# Reading a Binder Interface: A Nanobody Against TsaE

The target was TsaE, the tRNA threonylcarbamoyladenosine biosynthesis protein from a Pelagibacteraceae bacterium. Proteins of this family help bacteria make a modified base found in many tRNAs. The binder was a nanobody, a single antibody domain that reaches its target mainly through three loops, CDR1, CDR2 and CDR3.

The site posed a mixed chemical problem. A strand offered backbone groups for pairing and a run of asparagines. Beside it lay greasy side chains, and around these were both acidic and basic residues. A binder therefore had to bury some surface, satisfy polar groups and place its charges with care, all at once.

No laboratory measurements stand behind these notes: the structures and the binding outcomes are both computational predictions.

Target sequence: MIKILITSLKKTEKLAKQFAAKSKINDIYFLRGELGSGKTTFARFFIHEVARLNKKKIKEPITSPTYNLINNYNCGNNINICHADLYRMKTIKEIEKIGFFEEIENKIVLIEWPEKIKKILKKKIDILFIKKNK

Starting binder sequence: QVQLVESGGGLVQAGGSLRLSCTASGRTSSIVLNAWFRQAPGKEREFLATVYYRNGKTYYMDSVKGRFTISRDKGKNTVYLQMDSLKPEDTAVYYCTAIVRSRGLFMYWGQGTQVTVSS

Modelled complex:
């Protein structure tokens, strides 16, 4: 598990770009931390950087998918990113039965609030975002 | 984008039956599954059952398996929940949901219908 203390937007951007550059199809990133800890901001920088590295510009806003469950982004060169938020899901069974695991296949996956599925997905990069008020 | 309206709730005696209906309107061609949830007073929302559009397969949680049946009518954009052998513990607001696949997965909810099972 990687712990990230968020002290600035610039630090978040730098880390997101480093992870994006090393990312490969089927990589899964667990983005853990409290509300406002920088998870969505990290995901935004990550997605833009993967797209930039593949000479694609993402035109739509990159926002938390809390109500939409999953937003997919075409990053060019047949690379797609699945940005998911499981905050409103209660059980592994409901996540499974709404088609989540099929939807994330063959994509780079960023999952906010992944605690319910922590033990199911073996190949993951687990990142804990820690917010300080100062 | 997709609107869902539940109906068919009401008061029923323990051991009785009800059939809930959920009619979808709007951009319904991208719906890939329907599911039913319920929420009893003071409890967390509970997933109950799913029907998949592609192959018609169904799944049920153990709490309702054998008593509840989910089905759909393609021609009417309607999904049903047949509830048999009802128990007081089944008292809840029942919600219809739809999962739409487009540029991601989107979950739509109906307003809910009350089911009350008296002993």
């Amino acid at each position: 598990m990687i712990k990230i203390l968020i002290t600035s937007l610039k630090k978040t951007e730098k880390l997101a770009k480093q992870f994006a550059a090393k990312s490969k199809i089927n990589d899964i990133y667990f983005l853990r931390g409290e509300l406002g800890s920088g998870k969505t901001t990290f995901a935004r920088f990550f997605i833009h950087e993967v797209a930039r590295l593949n000479k694609k510009k993402i035109k739509e806003p990159i926002t938390s998918p809390t109500y939409n469950l999953i937003n997919n982004y075409n990053c060019g060169n047949n690379i797609n990113i699945c940005h998911a938020d499981l905050y409103r899901m209660k059980t592994i069974k409901e996540i499974e039965k709404i088609g989540f695991f099929e939807e994330i296949e063959n994509k780079i996956v960023l999952i906010e609030w992944p605690e319910k599925i922590k033990k199911i997905l073996k190949k993951k990069i687990d990142i804990l975002f820690i917010k300080k008020n100062k | 984008q997709v609107q869902l309206v539940e109906s068919g709730g009401g008061l029923v005696q323990a051991g009785g039956s009800l059939r809930l209906s959920c009619t979808a309107s709007g951009r319904t061609s991208s719906i890939v599954l329907n599911a039913w949830f319920r929420q009893a007073p003071g409890k967390e929302r509970e997933f109950l059952a799913t029907v998949y559009y592609r192959n018609g397969k169904t799944y049920y949680m153990d709490s309702v398996k054998g008593r509840f049946t989910i089905s759909r009518d393609k021609g009417k954009n309607t999904v049903y929940l047949q509830m048999d052998s009802l128990k007081p513990e089944d008292t809840a607001v029942y919600y219809c949901t739809a999962i739409v696949r487009s540029r991601g997965l989107f979950m739509y909810w109906g307003q809910g219908t009350q089911v009350t099972v008296s002993s």

Residues are numbered sequentially along each chain as shown, not by an antibody numbering scheme. On the target, the strand residues were Ile70, Asn71 and Asn72, with Asn68 and Leu69 in the loop just before them. Ile98 and Phe100 were the hydrophobic helix residues, with Lys97, Glu102 and Glu103 nearby. In the starting model, the binder's CDR3 paired its backbone with the strand, while CDR1 and CDR2 sat over the region around Lys97 and Ile98.

Each round tested its edits on the parent sequence, meaning the best design so far.

## 1. L33Q

Leu33, in the binder's CDR1, packed against the target's Ile98. The edit put glutamine there, similar in reach but polar.

If L33Q was applied to the binder, binding was predicted to stay flat, so the parent sequence was kept. Gln33 still packed on Ile98 and added a side-chain hydrogen bond to the backbone of Lys97. The new polar contact probably did no more than offset the loss of a greasier side chain.

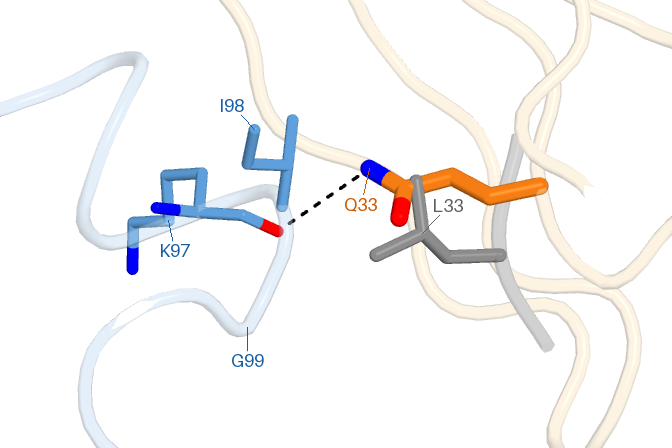
L33Q in close-up, with the old side chain in gray, the new one in orange and the target's Lys97, Ile98 and Gly99 in blue. Throughout, dashed lines are the polar contacts of just the one model drawn; some don't hold up in repeat predictions, and the text doesn't count them.

## 2. L105D

Leu105, in CDR3, paired its backbone with Ile70 and packed on Ile70 and Glu103. The edit replaced this hydrophobic residue with a small, negatively charged one.

With L105D, the binder was expected to bind far more tightly, and the edit was carried forward. Asp105 made a hydrogen bond to Asn68 and packed against it. The loop around it changed its pairing too: Phe106 took over the backbone pairing with Ile70 and packed on Leu69, while Gly104 paired with Asn72. A likely reason is that a polar side chain suits the asparagine better than leucine did.

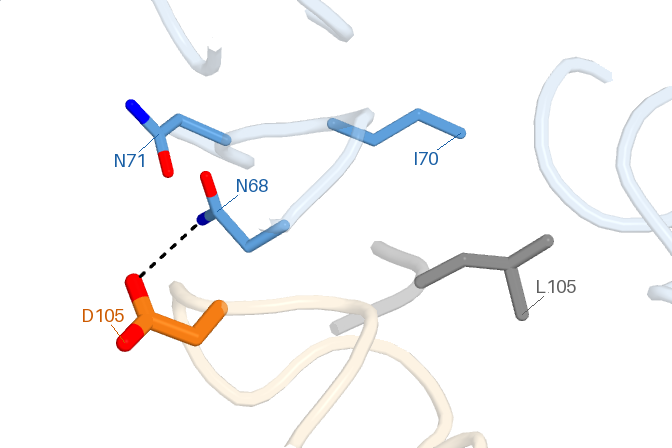
L105D, with the old binder laid onto the new pose, beside the target's Asn68, Ile70 and Asn71.

## 3. F106K

In the new parent sequence, CDR3 residue Phe106 packed on Leu69, Ile70, Ile98 and Glu103, and its backbone paired with Ile70. The edit exchanged the aromatic ring for a flexible, positively charged chain.

F106K, applied to this binder, was predicted to yield a far looser binder of the target, and it was set aside. The model gave no trustworthy placement for the variant, so its contacts cannot be read. Lysine's charge was probably a poor substitute for an aromatic ring among largely hydrophobic neighbors, even with Glu103 close by.

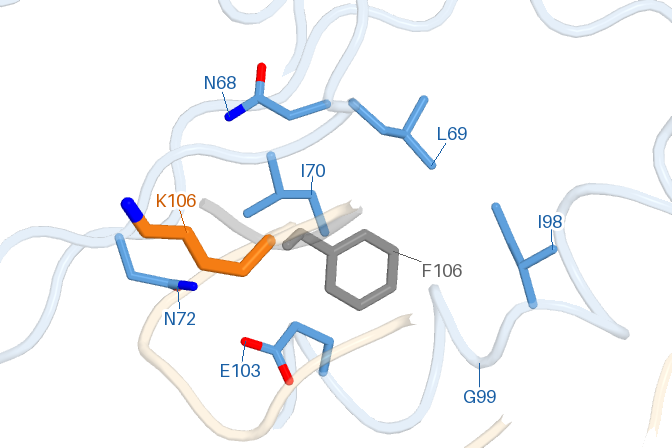
F106K, with the variant laid onto the earlier design's pose, near the target's Leu69, Ile70, Ile98 and Glu103.

## 4. L33D

This round returned to Leu33 and its contact with Ile98, this time with aspartate as the replacement.

If L33D was applied to the binder, binding was predicted to go down sharply, and leucine stayed. No reliable pose emerged. Neutral glutamine had been tolerated here, so the negative charge, rather than polarity alone, is the likelier problem beside Ile98.

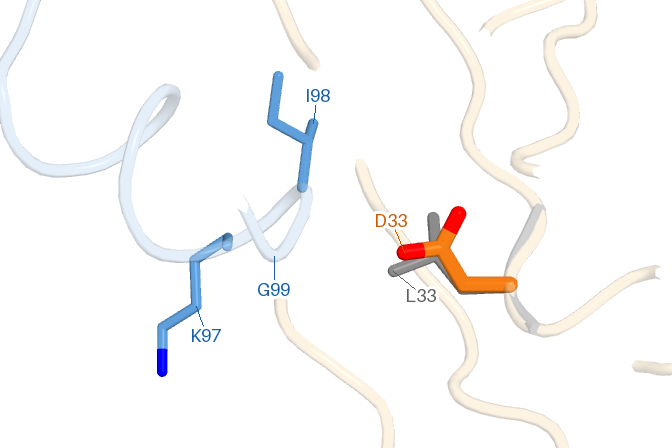
L33D, with the variant laid onto the earlier design's pose, near the target's Lys97, Ile98 and Gly99.

## 5. T50D

Thr50, in CDR2, made only marginal contact with the target's Lys97. The edit placed a negative charge at this position, within the neighborhood of a positive one.

With T50D, the binder was expected to bind far less tightly, and the parent sequence stood. The complex could not be modelled with confidence. The contacts do not explain this result: simple charge attraction to Lys97 would have suggested the opposite.

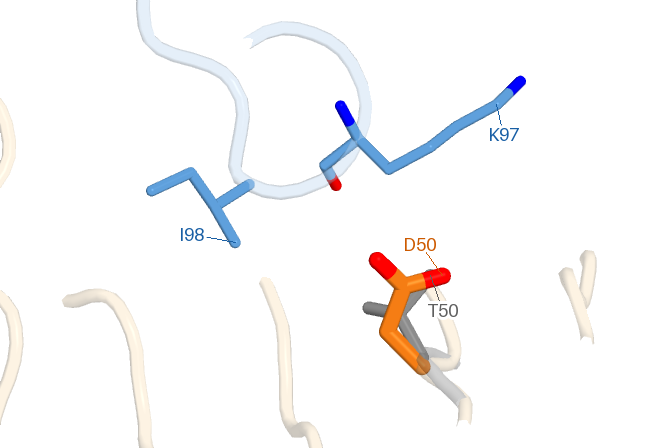
T50D, with the variant laid onto the earlier design's pose, near the target's Lys97 and Ile98.

## 6. G104L

Gly104, in CDR3, has no side chain, and its backbone paired with that of Asn72 on the target strand. The edit added a bulky hydrophobic group.

G104L, applied to this binder, was predicted to yield a much looser binder of the target, so glycine remained. The variant's position was too uncertain to interpret. Leucine's added bulk may have been hard to fit where the loop runs against the strand.

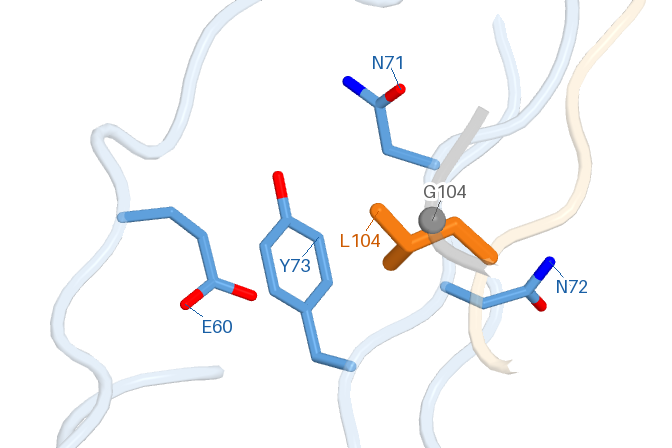
G104L, with the variant laid onto the earlier design's pose, near the target's Glu60, Asn71, Asn72 and Tyr73.

## 7. F106M

Phe106 still packed on Leu69, Ile70, Ile98 and Glu103 while pairing with the Ile70 backbone. Methionine kept the hydrophobic character but removed the ring.

If F106M was applied to the binder, binding was predicted to go down by a large margin, and the edit was dropped. Once more there was no dependable pose. Since methionine is itself hydrophobic, greasiness alone was apparently not enough here.

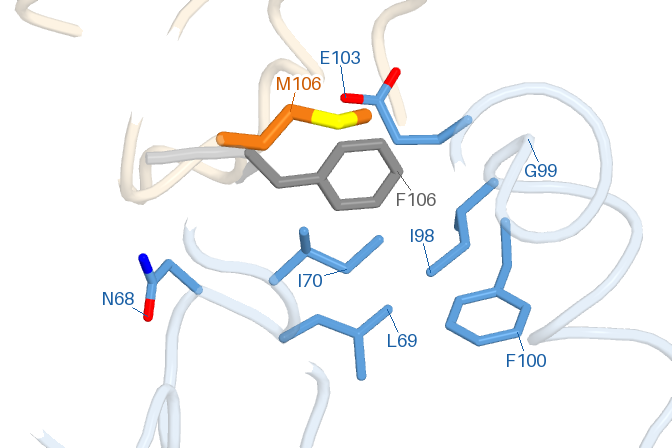
F106M, with the variant laid onto the earlier design's pose, near the target's Leu69, Ile70, Ile98 and Glu103.

## 8. F106L

The same phenylalanine, with the same contacts, was next exchanged for leucine, which is hydrophobic, branched and smaller.

With F106L, the binder was expected to bind far less tightly, and the parent sequence was unchanged. The model did not settle on a credible arrangement. As with methionine, the missing aromatic ring is the simplest explanation.

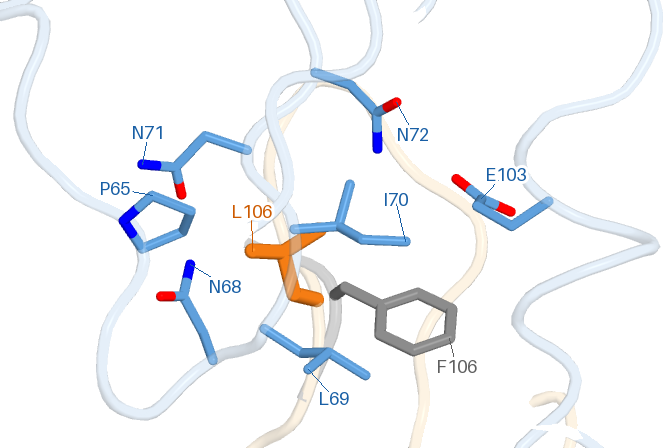
F106L, with the variant laid onto the earlier design's pose, near the target's Asn68, Leu69, Ile70 and Glu103.

## 9. Y52R

Tyr52, in CDR2, used its side chain to hydrogen-bond to the backbone of Lys97. The edit substituted a long, positively charged arginine.

Y52R, applied to this binder, was predicted to yield a tighter binder of the target, and it joined the parent sequence. Arg52 formed a salt bridge with Glu102, although Ile99 of the binder lost its packing on Ile98. Pairing opposite charges on this acidic part of the helix probably outweighed that loss.

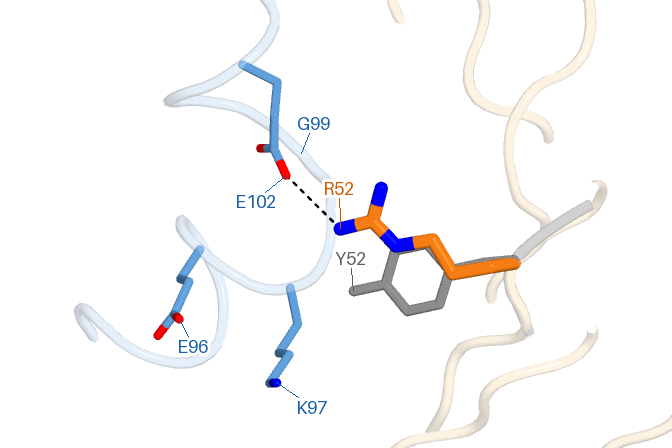
Y52R in close-up, with the target's Glu96, Lys97, Gly99 and Glu102.

## 10. F106K

The lysine edit came up again, now on a parent sequence carrying Arg52. Phe106 had the same contacts as before: Leu69, Ile70, Ile98 and Glu103, plus the backbone pairing with Ile70.

If F106K was applied to the binder, binding was again predicted to go down steeply, and phenylalanine was retained. No confident placement was found this time either. The new arginine did not rescue the edit, which fits a need for an aromatic group at 106.

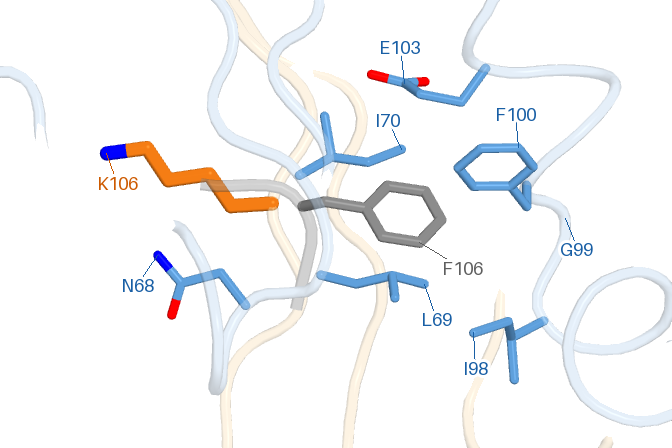
F106K on the later parent sequence, laid onto the earlier design's pose, near the target's Leu69, Ile70, Ile98 and Glu103.

## 11. Y59L and G104R

Two edits came together. Tyr59, in CDR2, packed on Lys93 and Lys97 and became leucine. Gly104, which made backbone hydrogen bonds with Asn72, became arginine.

With Y59L and G104R, the binder was expected to bind far less tightly, and neither was kept. Leu59 touched only Lys97. Arg104 gained a salt bridge with Glu60 and packed on Glu60 and Tyr73, while still pairing with the Asn72 backbone. Elsewhere, Ser102 lost its hydrogen bond to Lys107. A new salt bridge evidently did not guarantee a gain, but the round cannot say which edit did the harm.

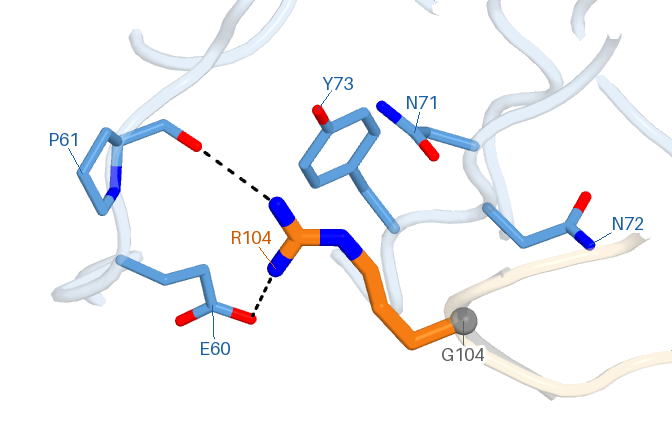
The G104R edit from this round in close-up, with the target's Glu60, Pro61, Asn72 and Tyr73.

## 12. F106W

Phe106 was edited once more, to tryptophan, which is aromatic like phenylalanine but larger. The residue it replaced packed on Leu69, Ile70, Ile98 and Glu103 and paired with the Ile70 backbone.

F106W, applied to this binder, was predicted to yield a looser binder of the target, though the drop was smaller than for the other edits tried at 106. Phenylalanine stayed. Trp106 kept all the old packing and added Gly99 and Phe100, but the backbone pairing with Ile70 disappeared, as did Ser102's hydrogen bonds to Glu103 and Lys107. The ring was probably useful, and its extra size costly.

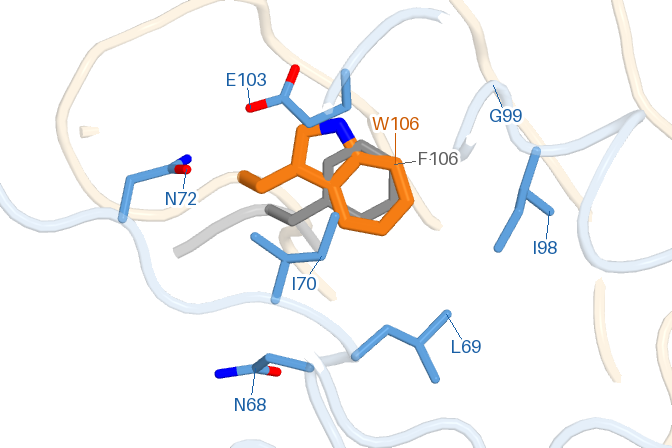
F106W in close-up, with the target's Leu69, Ile70, Ile98 and Glu103.

## 13. G104D

Gly104, with its backbone hydrogen bonds to Asn72, was exchanged for aspartate, a small but charged residue.

If G104D was applied to the binder, binding was predicted to go down heavily, so glycine held its place. Asp104 kept part of the backbone bonding to Asn72, but its side chain found no partner. Ser102 lost its bonds to Glu103 and Lys107, and Asp105 lost its bond to Asn68. Even a modest side chain at 104 seems to have been unwelcome.

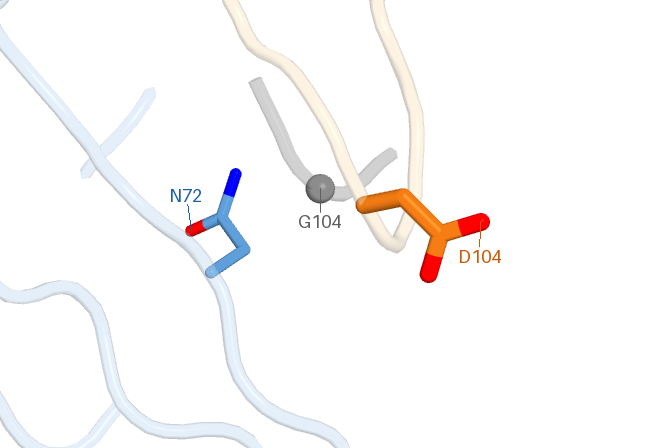
G104D in close-up, with the target's Asn72.

## 14. I99L

Ile99, in CDR3, made only slight contact with the target's Ile98. Leucine has the same number of atoms but a different branching pattern.

With I99L, the binder was expected to bind far less tightly, and isoleucine was kept. The pose was not dependable. So mild a change to so small a contact does not account for so large a predicted loss, and the cause remains open.

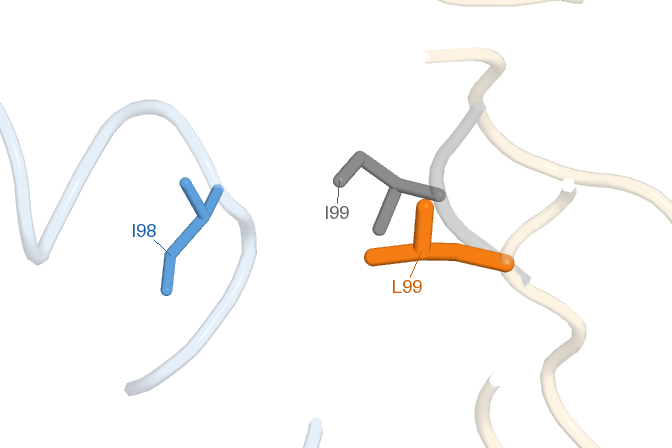
I99L in close-up, with the target's Ile98.

## 15. F106R

Phe106, with its packing on Leu69, Ile70, Ile98 and Glu103 and its backbone pairing with Ile70, was replaced by arginine, which is long and positively charged.

F106R, applied to this binder, was predicted to yield a far looser binder of the target, and the parent sequence was kept. The model offered no firm position for the variant. Like lysine, arginine brought charge where an aromatic ring had been packed, and that is the likely fault.

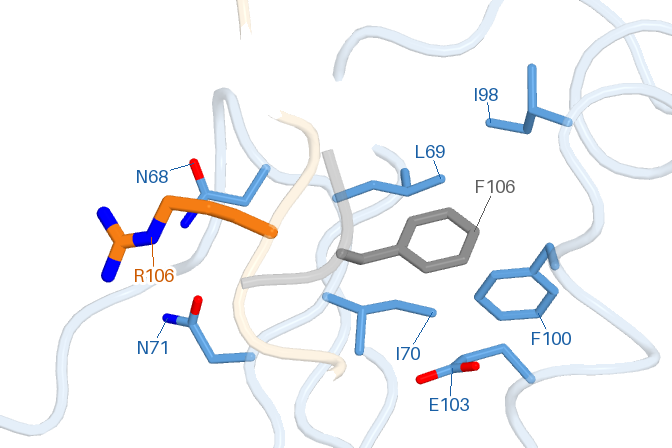
F106R, with the variant laid onto the earlier design's pose, near the target's Leu69, Ile70, Ile98 and Glu103.

## 16. R103G and D105L

This round paired two CDR3 edits. Arg103, which had little contact with Asn72, became glycine. Asp105, hydrogen-bonded to Asn68 and packed on it, became leucine, the residue of the starting design.

If R103G and D105L were applied together, binding was predicted to go down, and both were left out. Leu105 again paired with the Ile70 backbone and packed on Ile70 and Glu103, while Gly103 paired with Asn72. The bond to Asn68 was gone, as were Ser102's bonds to Glu103 and Lys107. Losing those polar contacts may explain the drop, though the two edits cannot be separated.

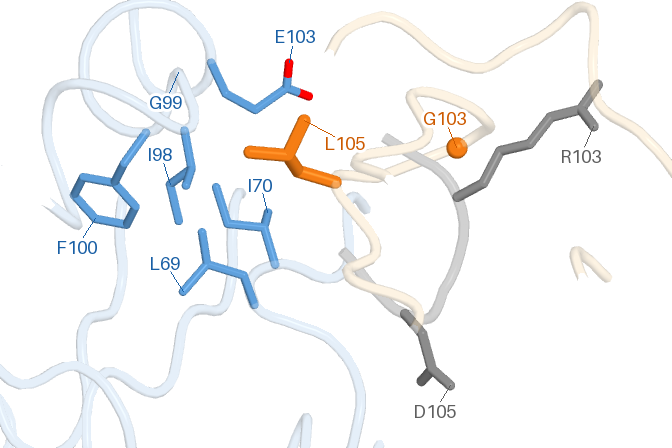
R103G and D105L, with the old binder laid onto the new pose, near the target's Leu69, Ile70, Ile98 and Glu103.

## 17. Y59P and D105S

Two edits were again made at once. Tyr59, packed on Lys93 and Lys97, became proline. Asp105, bonded to Asn68, became serine, which is small, polar and uncharged.

With Y59P and D105S, the binder was expected to bind more tightly, and both entered the parent sequence. Pro59 kept only the Lys97 contact. Ser105 hydrogen-bonded to both Asn68 and Asn71, and Arg52 gained a side-chain bond to the backbone of Lys97. The extra asparagine contact is a plausible source of the gain, but proline's share is unknown.

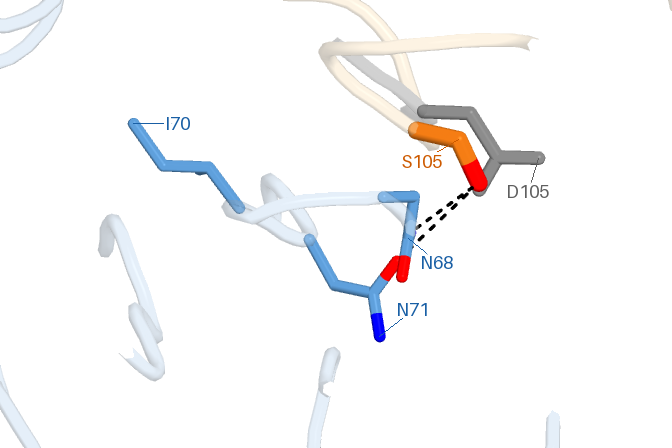
The D105S edit from this round in close-up, with the target's Asn68, Ile70 and Asn71.

## 18. S102Y

Ser102, in CDR3, bonded to Glu103 through its backbone, and its side chain hydrogen-bonded to Glu103 and Lys107. The edit introduced a large aromatic residue.

S102Y, applied to this binder, was predicted to yield a far looser binder of the target, and serine remained. Tyr102 kept the backbone bond to Glu103 and packed on Lys107, but both side-chain hydrogen bonds were lost. Packing was probably a poor exchange for them.

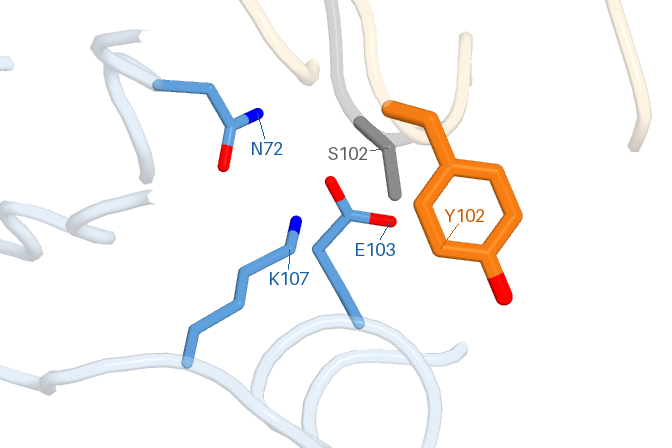
S102Y in close-up, with the target's Asn72, Glu103 and Lys107.

## The best design and what this target wants

The best design was the parent sequence left after the final round. It differed from the start at three positions, carrying Y52R, Y59P and, by way of aspartate, serine in place of Leu105. It was predicted to bind far more tightly than the starting design.

Final binder sequence: QVQLVESGGGLVQAGGSLRLSCTASGRTSSIVLNAWFRQAPGKEREFLATVRYRNGKTPYMDSVKGRFTISRDKGKNTVYLQMDSLKPEDTAVYYCTAIVRSRGSFMYWGQGTQVTVSS

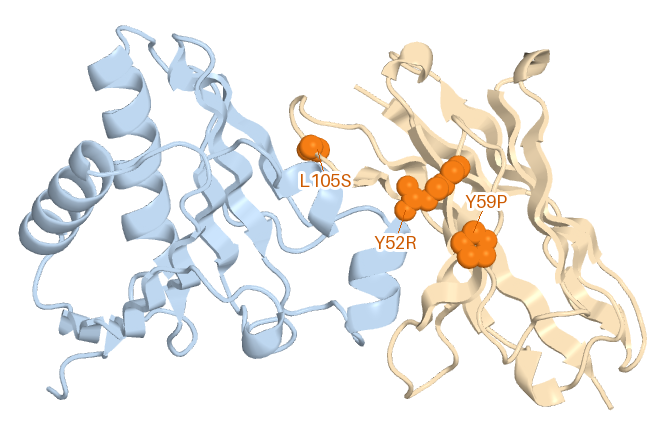
The whole final complex, with the target in pale blue, the binder in pale orange and the side chains that differ from the start as orange spheres.

CDR3 carried most of the modelled interface. At 106 the predictions favor phenylalanine: lysine, arginine, methionine and leucine all fell far behind, and tryptophan lost less. An aromatic ring of moderate size, set among Leu69, Ile70 and Ile98, is the pattern to keep.

At 104 they favor glycine, whose backbone bonds to Asn72. Leucine and aspartate each cost a great deal, and arginine did no better, though it was tested only alongside Y59L.

At 105, facing Asn68 and Asn71, a small polar residue looks best. Aspartate clearly beat leucine, and serine may improve on aspartate, though it arrived together with Y59P. At 102, a small side chain able to hydrogen-bond to Glu103 and Lys107 is favored over a bulky aromatic one.

In CDR2, arginine at 52 is favored near Glu102 and the Lys97 backbone. Proline at 59 is acceptable in the company of Ser105, but its own effect is unproven. In CDR1, position 33 tolerated leucine or glutamine against Ile98, but not aspartate.

The predictions also advise caution at 50 and 99, where small contacts hid large sensitivities that the models do not explain. The broader lesson is to protect the backbone pairing with the strand, match polar side chains to the asparagines, and keep charge away from the hydrophobic center unless it has a clear partner.